The target is a Rap1a immunity protein domain-containing protein from Chromatiaceae.

Target sequence: MTFWPRNRDLESTRQSTSRHALAVATALSLTSGLALAVQDSDLRLDSTGDLYAVCSVPASAAEYPVTRQACRSFIEGVAQYHDLVSKGRMKRLYCTPKGSTVDNGVQVFNAWAAANASDTTLMGEEPAVGLIRALAAKYPCKG

Starting minibinder sequence: MSKKELKKAVLEFLDYLEKAVENNEPLDSEKVAKYVEELEEIRGFVFFLLSIAASARKSEEKREKALEIIRELKEILQ

Here is the predicted structure of the unmutated complex.
């Protein structure tokens, strides 16, 4: 499993994502007050529960295009981080089959979070930890 | 972008994040937009790191954890 995705895969994703990212940045830059359009809260996911709220927004909701992108980007980023550190001194925490997609990860996380939604300890953990727990439960490594 | 160029760009991004987190400074919207555009090939990784850097301002514990992550990545990628 390679850390760096191929250009072809990124080009397809780039078209879809670049328009949404640019629209958000452009809208913020048009404000006459100016100084800082992007706030920490715009980028922050503080808990596994916050990730679940973002990842489970229904497709019919007006905010879905933005929340879907945030969800997919976070999951993709954790997977890329995990792949990178697992080449070093850290053992893999989950082992996805060849051909697994980010959307598979979304589905796995949402199912796990729904089953654990009333566990305030689990849902209060760091979002990457909750995601890793979900992925490890679905995709255990051999050995 | 070549693997060498991508690695250099990622290291420069990590350098920026480290400085912002060390100084407890909010992320600059113009720099964020620039890095998101430049590193679009790995935008999930970029968004994850931006999330960590933004959360670092919530507490000293999150700040120290963010620095550990950023510095470990710089070591791995150098």
């Amino acid at each position: 499993m390679t850390f760096w995705p191929r250009n072809r895969d990124l080009e397809s994703t780039r078209q879809s994502t670049s328009r949404h990212a640019l629209a958000v940045a452009t809208a913020l830059s048009l404000t006459s007050g100016l100084a800082l359009a992007v706030q920490d809260s715009d980028l922050r996911l503080d808990s596994t529960g916050d990730l679940y709220a973002v990842c489970s927004v229904p497709a019919s909701a007006a905010e879905y295009p933005v929340t879907r992108q945030a969800c997919r980007s976070f999951i993709e980023g954790v997977a890329q981080y995990h792949d990178l550190v697992s080449k070093g001194r850290m053992k893999r925490l989950y082992c996805t089959p060849k051909g697994s997609t980010v959307d598979n990860g979304v589905q796995v996380f949402n199912a796990w979070a729904a089953a654990n939604a009333s566990d305030t300890t689990l849902m209060g953990e760091e979002p990457a930890v909750g995601l890793i727990r979900a992925l490890a439960a679905k995709y255990p490594c051999k050995g | 972008m070549s693997k060498k160029e991508l690695k250099k760009a990622v290291l420069e991004f990590l350098d920026y994040l480290e400085k912002a987190v060390e100084n407890n400074e909010p992320l600059d919207s113009e720099k964020v937009a620039k890095y998101v555009e430049e590193l679009e090939e790995i935008r999930g990784f970029v968004f994850f790191l931006l999330s960590i850097a933004a959360s670092a301002r919530k507490s000293e514990e999150k700040r120290e954890k963010a620095l550990e992550i950023i510095r470990e990545l710089k070591e791995i990628l150098q």

All structures and binding outcomes below are computational predictions, and none has been measured.

## Design 1: p.Ser55Lys and p.Lys62Glu

In the binder's third helix, Ser55 only grazed target Arg44, Leu45 and Asp46. Lys62, in its fourth helix, formed a salt bridge with target Glu126.

The pair was predicted to be damaging, and the starting design remained the incumbent. No reliable binding arrangement emerged. Charge reversal at position 62 may have turned attraction into repulsion, although Lys55 could also have contributed.

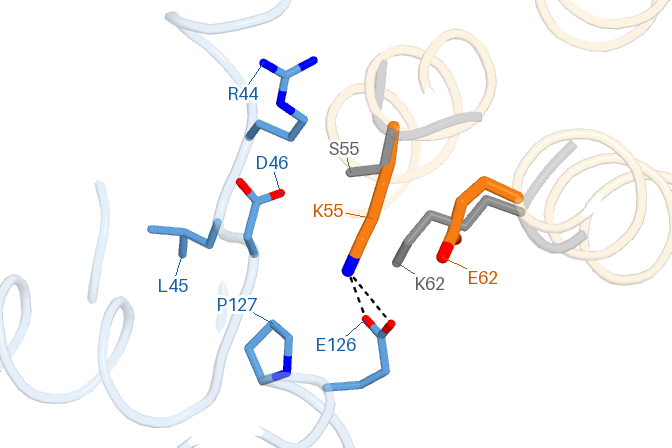
Mutations p.Ser55Lys and p.Lys62Glu near target Asp46 and Glu126, with old side chains in gray, new ones in orange and target residues in blue. Only one of the repeated predictions is pictured each time, with dashes for its possible hydrogen bonds; only those that persist from model to model count as bonds in the text.

## Design 2: p.Ile52Glu and p.Lys65Phe

Neither Ile52, in the binder's third helix, nor Lys65, in its fourth, made lasting contact with the target.

Predicted to be highly advantageous, this combination became the incumbent. The binder shifted, and its Phe65 lay against target Phe3, Trp4, Glu126 and Val129. Binder Glu52 sat near the like charge of target Glu126. Burial of the aromatic ring seemed the likelier source of the gain, but this design could not separate the mutations.

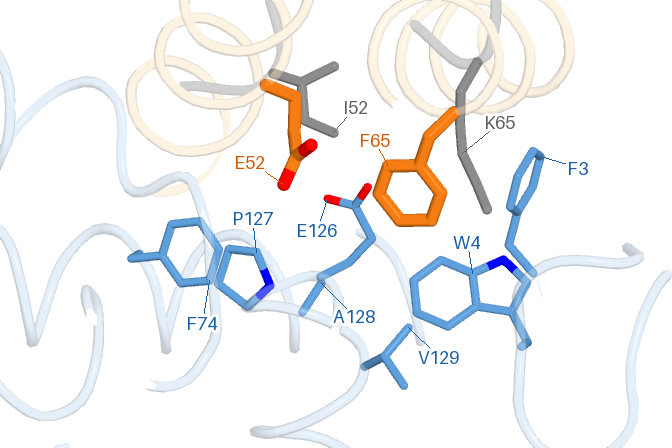
Mutations p.Lys65Phe and p.Ile52Glu with target Phe3, Trp4, Glu126 and Val129.

## Design 3: p.Ser51Thr

Ser51, in the binder's third helix, hydrogen-bonded to the backbone of target Leu43 and touched target Phe74.

Threonine was predicted to be advantageous and was carried forward. The binder repositioned, with Thr51 resting against target Leu45 and Phe74 and the old hydrogen bond gone. The extra methyl group probably suited these nonpolar neighbors.

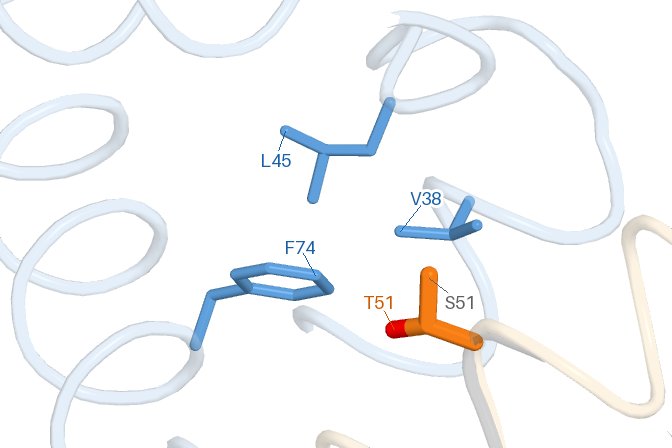
Mutation p.Ser51Thr with target Val38, Leu45 and Phe74, the old binder laid onto the new pose.

## Design 4: p.Phe47Val and p.Ala54Thr

Both mutations fell in the binder's third helix. Phe47 nestled among target Thr31, Leu34, Val38, Leu45, Ala70, Ser73 and Phe74, while Ala54 touched target Gln39.

The changes were predicted to be severely damaging and were discarded. In a shifted complex, binder Val47 reached only target Ser73, and binder Thr54 met target Leu43. Valine was probably too small for this largely hydrophobic pocket, though Thr54 may have shared responsibility.

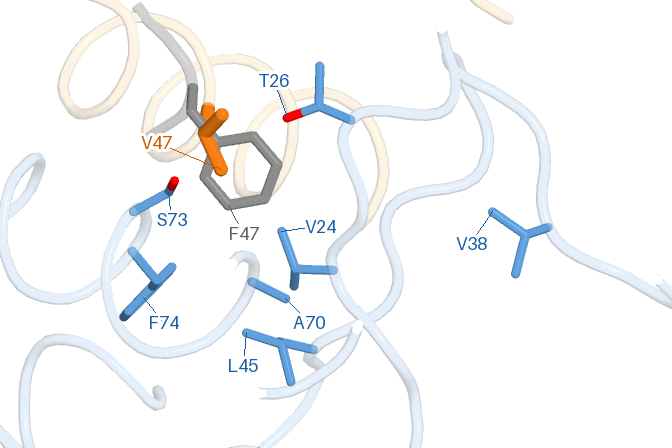
Mutation p.Phe47Val with target Val38, Leu45, Ala70, Ser73 and Phe74.

## Design 5: p.Lys62Arg and p.Ile69Val

In the binder's fourth helix, Lys62 touched target Asp46, hydrogen-bonded to its backbone and formed a salt bridge with target Glu126. Binder Ile69 contacted target Trp4 and Tyr81.

Although conservative, the pair was predicted to be very damaging, so the incumbent stood. Binder Arg62 kept the hydrogen bond but lost the salt bridge, and Val69 retained only target Tyr81. As the binder moved, its Phe47 and Phe48 also lost contacts. Either arginine's different geometry or valine's shorter reach could have disturbed the fit.

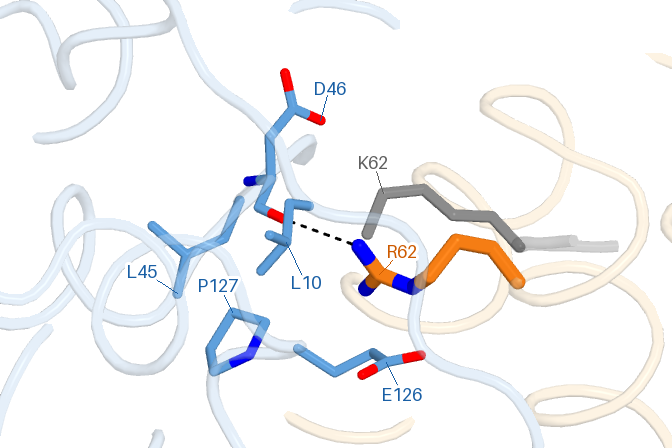
Mutation p.Lys62Arg with target Leu45, Asp46 and Glu126.

## Design 6: p.Phe48His and p.Glu61Arg

Phe48, in the binder's third helix, lay against target Phe74, Gly77, Val78, Tyr81 and Ala128. Glu61, in its fourth helix, had no consistent partner.

These mutations were predicted to be strongly damaging and were dropped. The binder could not be placed with confidence. Histidine's smaller, polar ring plausibly suited the hydrophobic patch poorly, but its effect was not isolated.

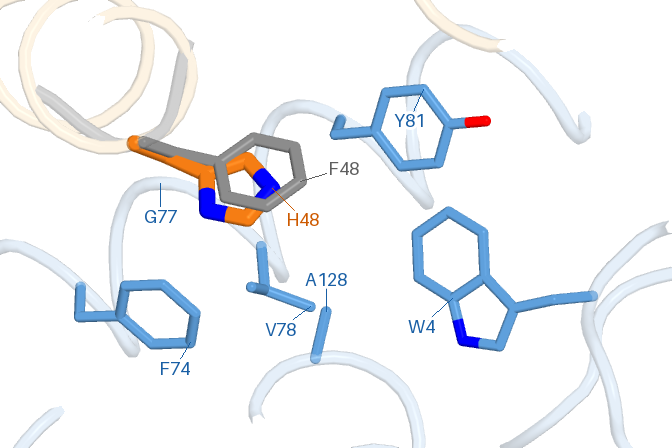
Mutation p.Phe48His with target Phe74, Val78 and Tyr81, the variant laid onto the earlier design's pose.

## Design 7: p.Phe48Ile and p.Glu61Asp

Here the binder's Phe48, seated against target Phe74, Val78 and Tyr81, became aliphatic, while its noncontacting Glu61 was shortened.

The incumbent was kept, as the pair was predicted to be severely damaging. Again, no dependable complex was modelled. Since position 61 kept its charge and had lacked contacts, loss of the ring was the likelier cause.

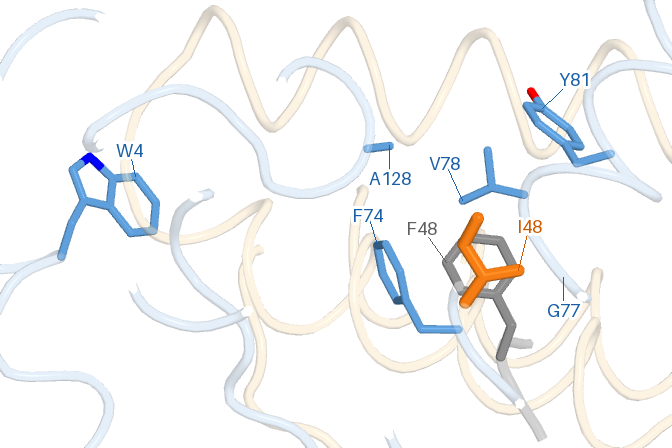
Mutation p.Phe48Ile with target Phe74, Gly77, Val78, Tyr81 and Ala128.

## Design 8: p.Asn24Gly and p.Glu61Lys

Asn24 lay in a binder loop and Glu61 in the fourth helix. Neither engaged the target persistently.

Together, the mutations were predicted to be advantageous, and this design became the incumbent. Neither new residue gained a stable partner, although binder Val32 now touched target Leu36. The contacts did not explain the gain. Glycine may have eased the loop's conformation, or lysine may have complemented the target's acidic residues from a distance.

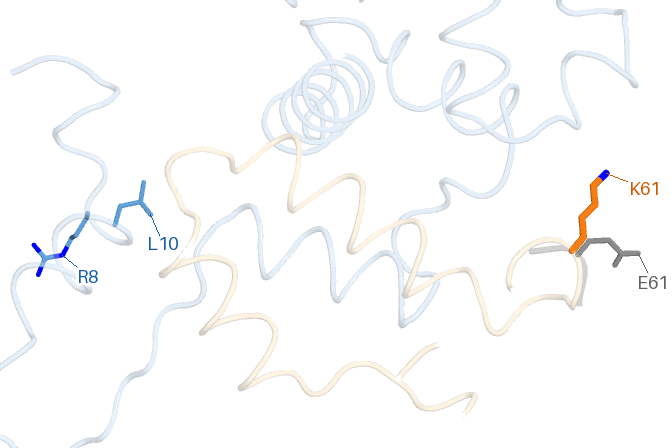
Mutation p.Glu61Lys with target Arg8 and Leu10.

## Design 9: p.Phe65Lys

This mutation restored the original residue in the binder's fourth helix, where Phe65 now rested against target Glu126 and Val129.

The reversion was predicted to be highly damaging and was rejected. Binder Lys65 formed a salt bridge with target Glu126, but the Val129 contact disappeared and the binder shifted. Nonpolar packing apparently mattered more here than an added ion pair, which supported a major role for Phe65 in design 2.

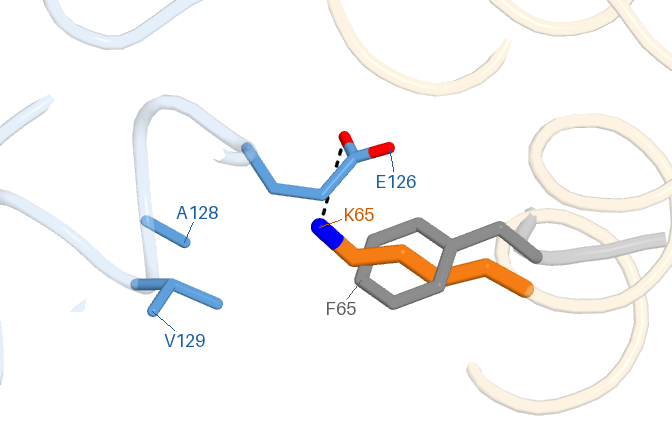
Mutation p.Phe65Lys with target Glu126, Ala128 and Val129.

## Design 10: p.Ile42Met

Ile42, in the loop before the binder's third helix, only brushed target Gln80.

Methionine was predicted to be tolerated, with no clear gain, and the incumbent stayed. It made the same glancing contact, while binder Phe45 lost touch with target Tyr81. This peripheral position probably buried too little surface for the exchange to matter.

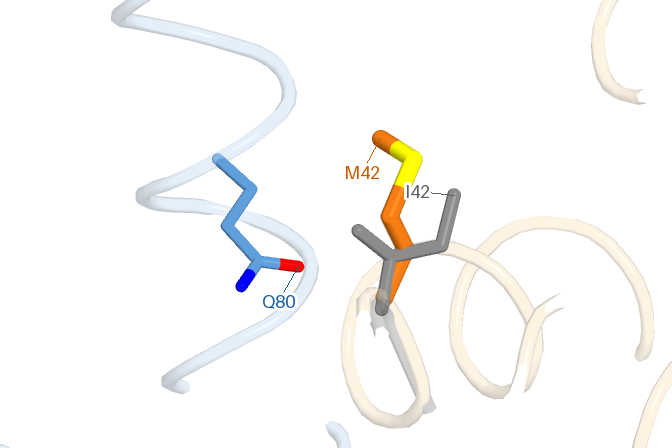
Mutation p.Ile42Met beside target Gln80.

## Design 11: p.Phe47Tyr and p.Thr51Gln

In the binder's third helix, Phe47 contacted target Thr31, Leu34, Ala35, Leu45, Ala70, Ser73 and Phe74. Binder Thr51 also touched target Leu45 and Phe74.

Enlarging both residues was predicted to be very damaging, and neither change was kept. Binder Tyr47 gained target Val38 but lost Thr31, Ala35 and Leu45. Binder Gln51 kept threonine's partners, reached target Val38 and hydrogen-bonded to the backbone of target Leu45. Added bulk or polarity at either position may have cost more than the new bond returned.

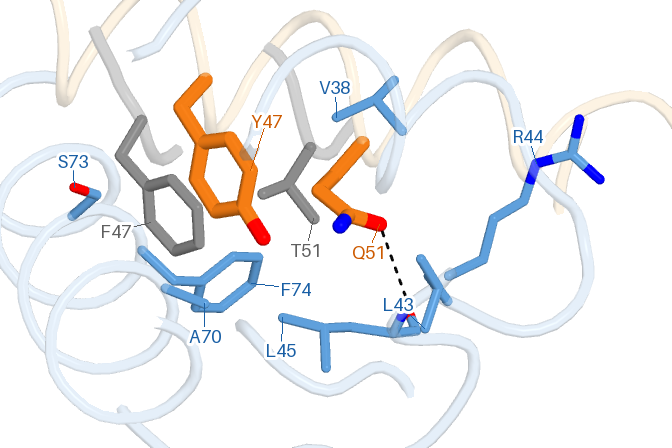
Mutations p.Phe47Tyr and p.Thr51Gln with target Val38, Leu45, Ser73 and Phe74.

## Design 12: p.Arg43Gly and p.Glu72Asp

Arg43, at the start of the binder's third helix, skimmed target Thr31. Glu72, in its fourth helix, hydrogen-bonded to target Tyr81 and touched target Val85.

The pair was predicted to be tolerated but did not displace the incumbent. Binder Gly43 remained marginal, and Asp72 traded the old contacts for a salt bridge with target Arg89. Binder Ile76 and Leu77 lost contact with target Leu84. The gains and losses may have roughly cancelled.

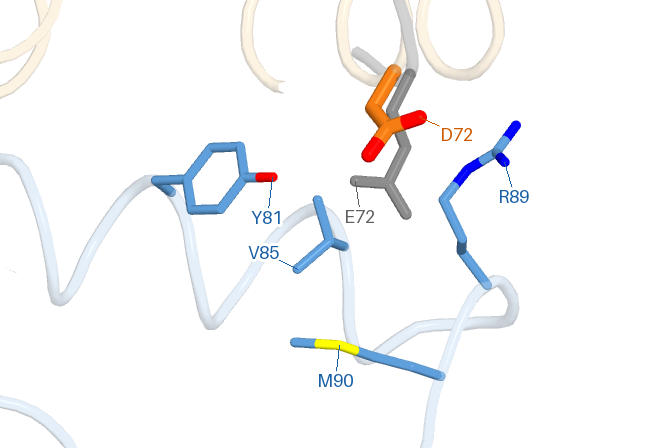
Mutation p.Glu72Asp with target Tyr81, Val85 and Arg89.

## Design 13: p.Phe45His and p.Phe65Lys

Phe45, in the binder's third helix, leaned on target Gln80 and Tyr81 and made a backbone hydrogen bond to Gln80. Binder Phe65 covered target Glu126 and Val129.

Replacing both was predicted to be severely damaging, leaving the incumbent in place. The modelled complex was too uncertain to interpret. Because Lys65 alone had caused a large predicted loss, little could be inferred about His45.

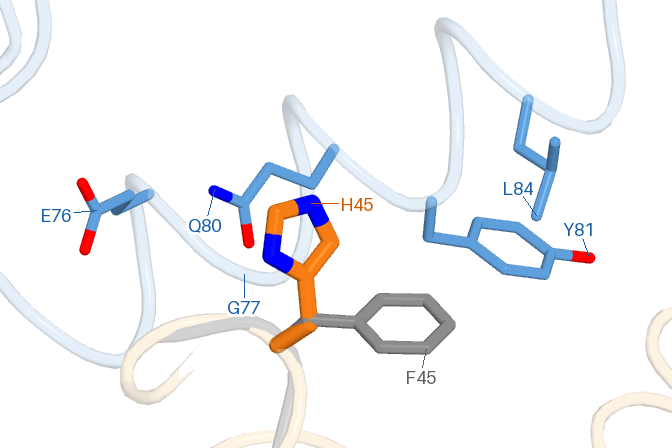
Mutation p.Phe45His with target Gln80, Tyr81 and Leu84, the variant laid onto the earlier design's pose.

## Design 14: p.Phe65Glu and p.Ile69Trp

These positions lay one turn apart in the binder's fourth helix. Phe65 touched target Glu126 and Val129, and Ile69 touched target Tyr81.

This combination was predicted to be strongly damaging and was set aside. No convincing binding mode was found. Glutamate removed the ring that lysine had also failed to replace and may have repelled target Glu126, while tryptophan may have crowded target Tyr81.

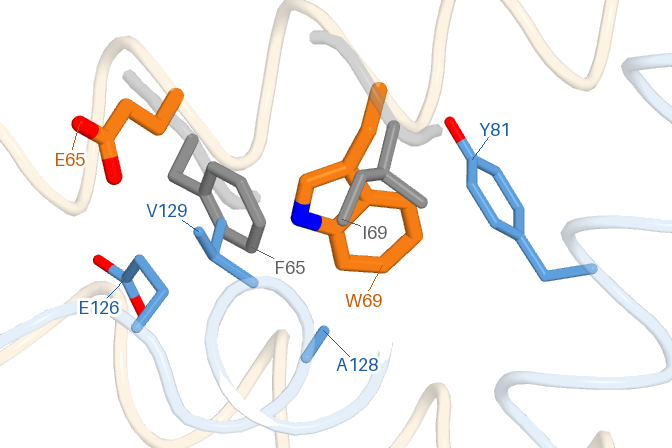
Mutations p.Phe65Glu and p.Ile69Trp with target Tyr81, Glu126 and Val129, the variant laid onto the earlier design's pose.

## Design 15: p.Ala33Gly and p.Lys62Met

Ala33, in the binder's second helix, lightly touched target Leu28 and Ser32. Binder Lys62 linked target Asp46 and Glu126.

The mutations were predicted to be highly damaging and were not retained. The binder shifted, and its Gly33 merely grazed target Ala35. Binder Met62 still touched target Glu126 but made neither the salt bridge nor the hydrogen bond to target Asp46. Losing lysine's amino group was a plausible cause, although glycine could also have loosened the helix.

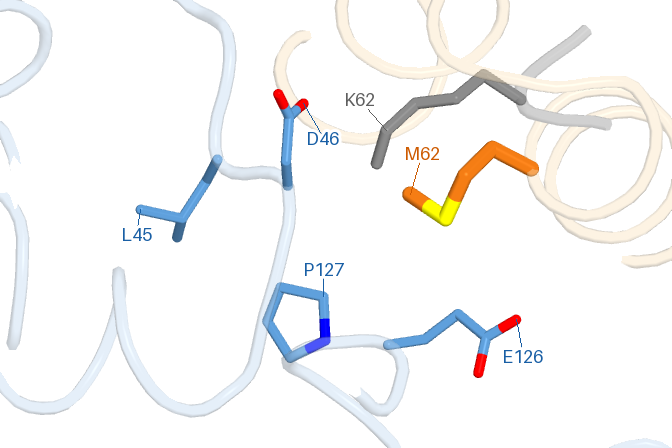
Mutation p.Lys62Met with target Leu45, Asp46 and Glu126.

## Design 16: p.Leu27Phe and p.Ala33Thr

Leu27, in a binder loop, lay against target Gln39 and made a backbone hydrogen bond to it. Binder Ala33 sat at the fringe of target Leu28 and Ser32.

The pair was predicted to be very damaging, so the incumbent held. Binder Phe27 instead met target Asp40 and Leu43, and Thr33 brushed target Leu34, Ala35, Leu36 and Val38. Binder Ser29 and Val32 lost target Leu36. One or both larger side chains probably pushed this edge out of register.

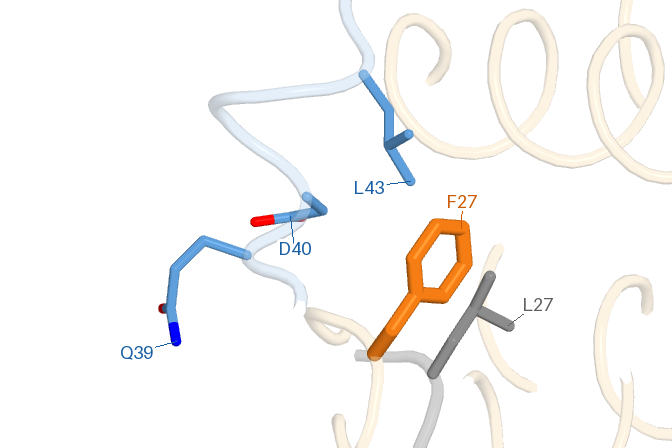
Mutation p.Leu27Phe with target Gln39, Asp40 and Leu43.

## Design 17: p.Phe48Ile

This time binder Phe48 was changed alone, at its site against target Phe74, Gly77, Val78, Tyr81 and Ala128.

Isoleucine was predicted to be severely damaging and was discarded. The model gave no trustworthy placement, so this mutation could by itself account for design 7. Hydrophobicity was apparently insufficient, and the patch seemed to need a broad, flat, nonpolar ring.

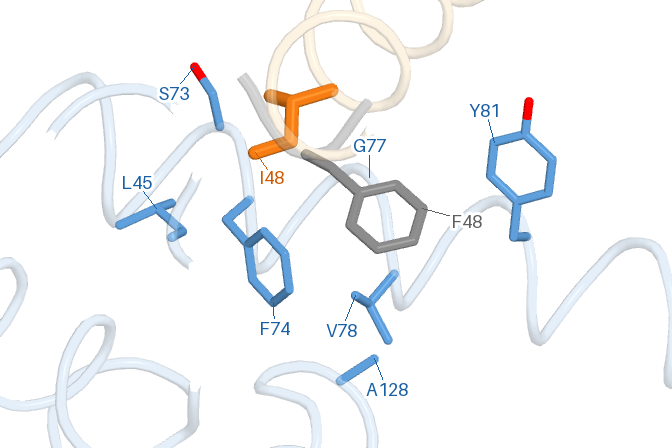
Mutation p.Phe48Ile with target Phe74, Val78, Tyr81 and Ala128.

## Design 18: p.Leu77Tyr

Leu77, near the end of the binder's fourth helix, rested against target Leu84.

Tyrosine was predicted to be tolerated, without an advantage, and was not adopted. It kept the contact with target Leu84, while binder Ile76 gained one with target Arg89. The helix end probably left room for a larger side chain.

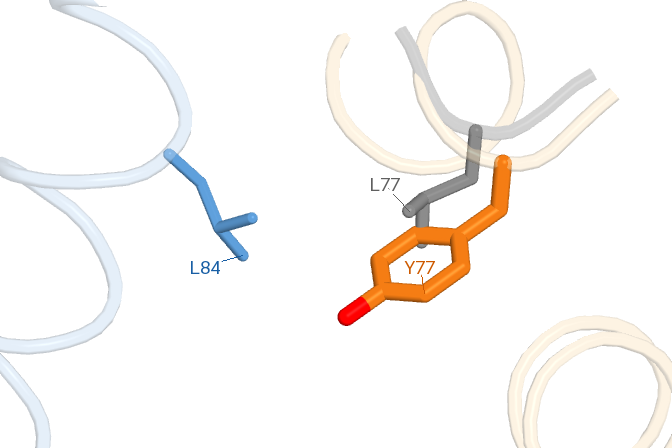
Mutation p.Leu77Tyr beside target Leu84.

## What the predictions favored

Design 8 was the best overall, with a confidently modelled interface and much better predicted binding than the start. It carried p.Asn24Gly, p.Ser51Thr, p.Ile52Glu, p.Glu61Lys and p.Lys65Phe.

Final sequence: MSKKELKKAVLEFLDYLEKAVENGEPLDSEKVAKYVEELEEIRGFVFFLLTEAASARKSEKKREFALEIIRELKEILQ

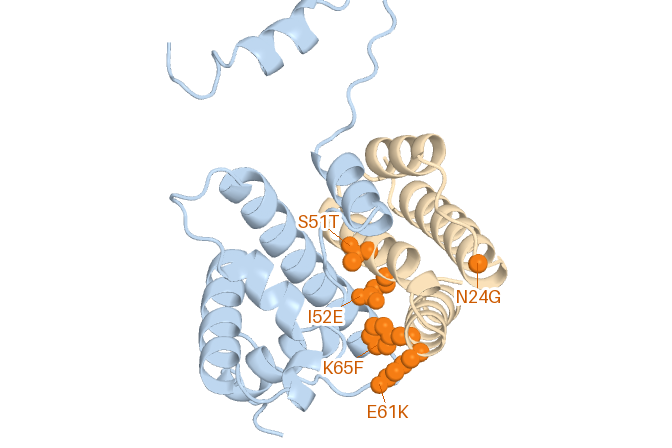
The final complex, with the target in pale blue, the binder in pale orange and side chains that differ from the start as orange spheres.

The predictions favored a hydrophobic core built from the binder's third and fourth helices. Single mutations gave the clearest support: phenylalanine at binder position 48 against target Phe74, Val78 and Tyr81, phenylalanine at 65 against target Glu126 and Val129, and threonine rather than serine at 51 beside target Leu45 and Phe74.

Paired mutations, with less certainty, favored keeping binder Phe47 in the pocket lined by target Leu34, Leu45 and Phe74, Ile69 against target Tyr81, and Lys62 between target Asp46 and Glu126. Binder Phe45 and Lys58 also contacted the target, but their individual importance was unresolved, as were the separate contributions of binder Gly24, Glu52 and Lys61. Binder positions 42, 43, 72 and 77 accepted the changes tried.

The predictions argued against smaller or more polar residues at binder positions 47 and 48, charge at 65, replacing lysine at 62, and added bulk at 27 and 33 together. Where a new salt bridge or hydrogen bond came at the expense of core packing, the predictions favored keeping the packing.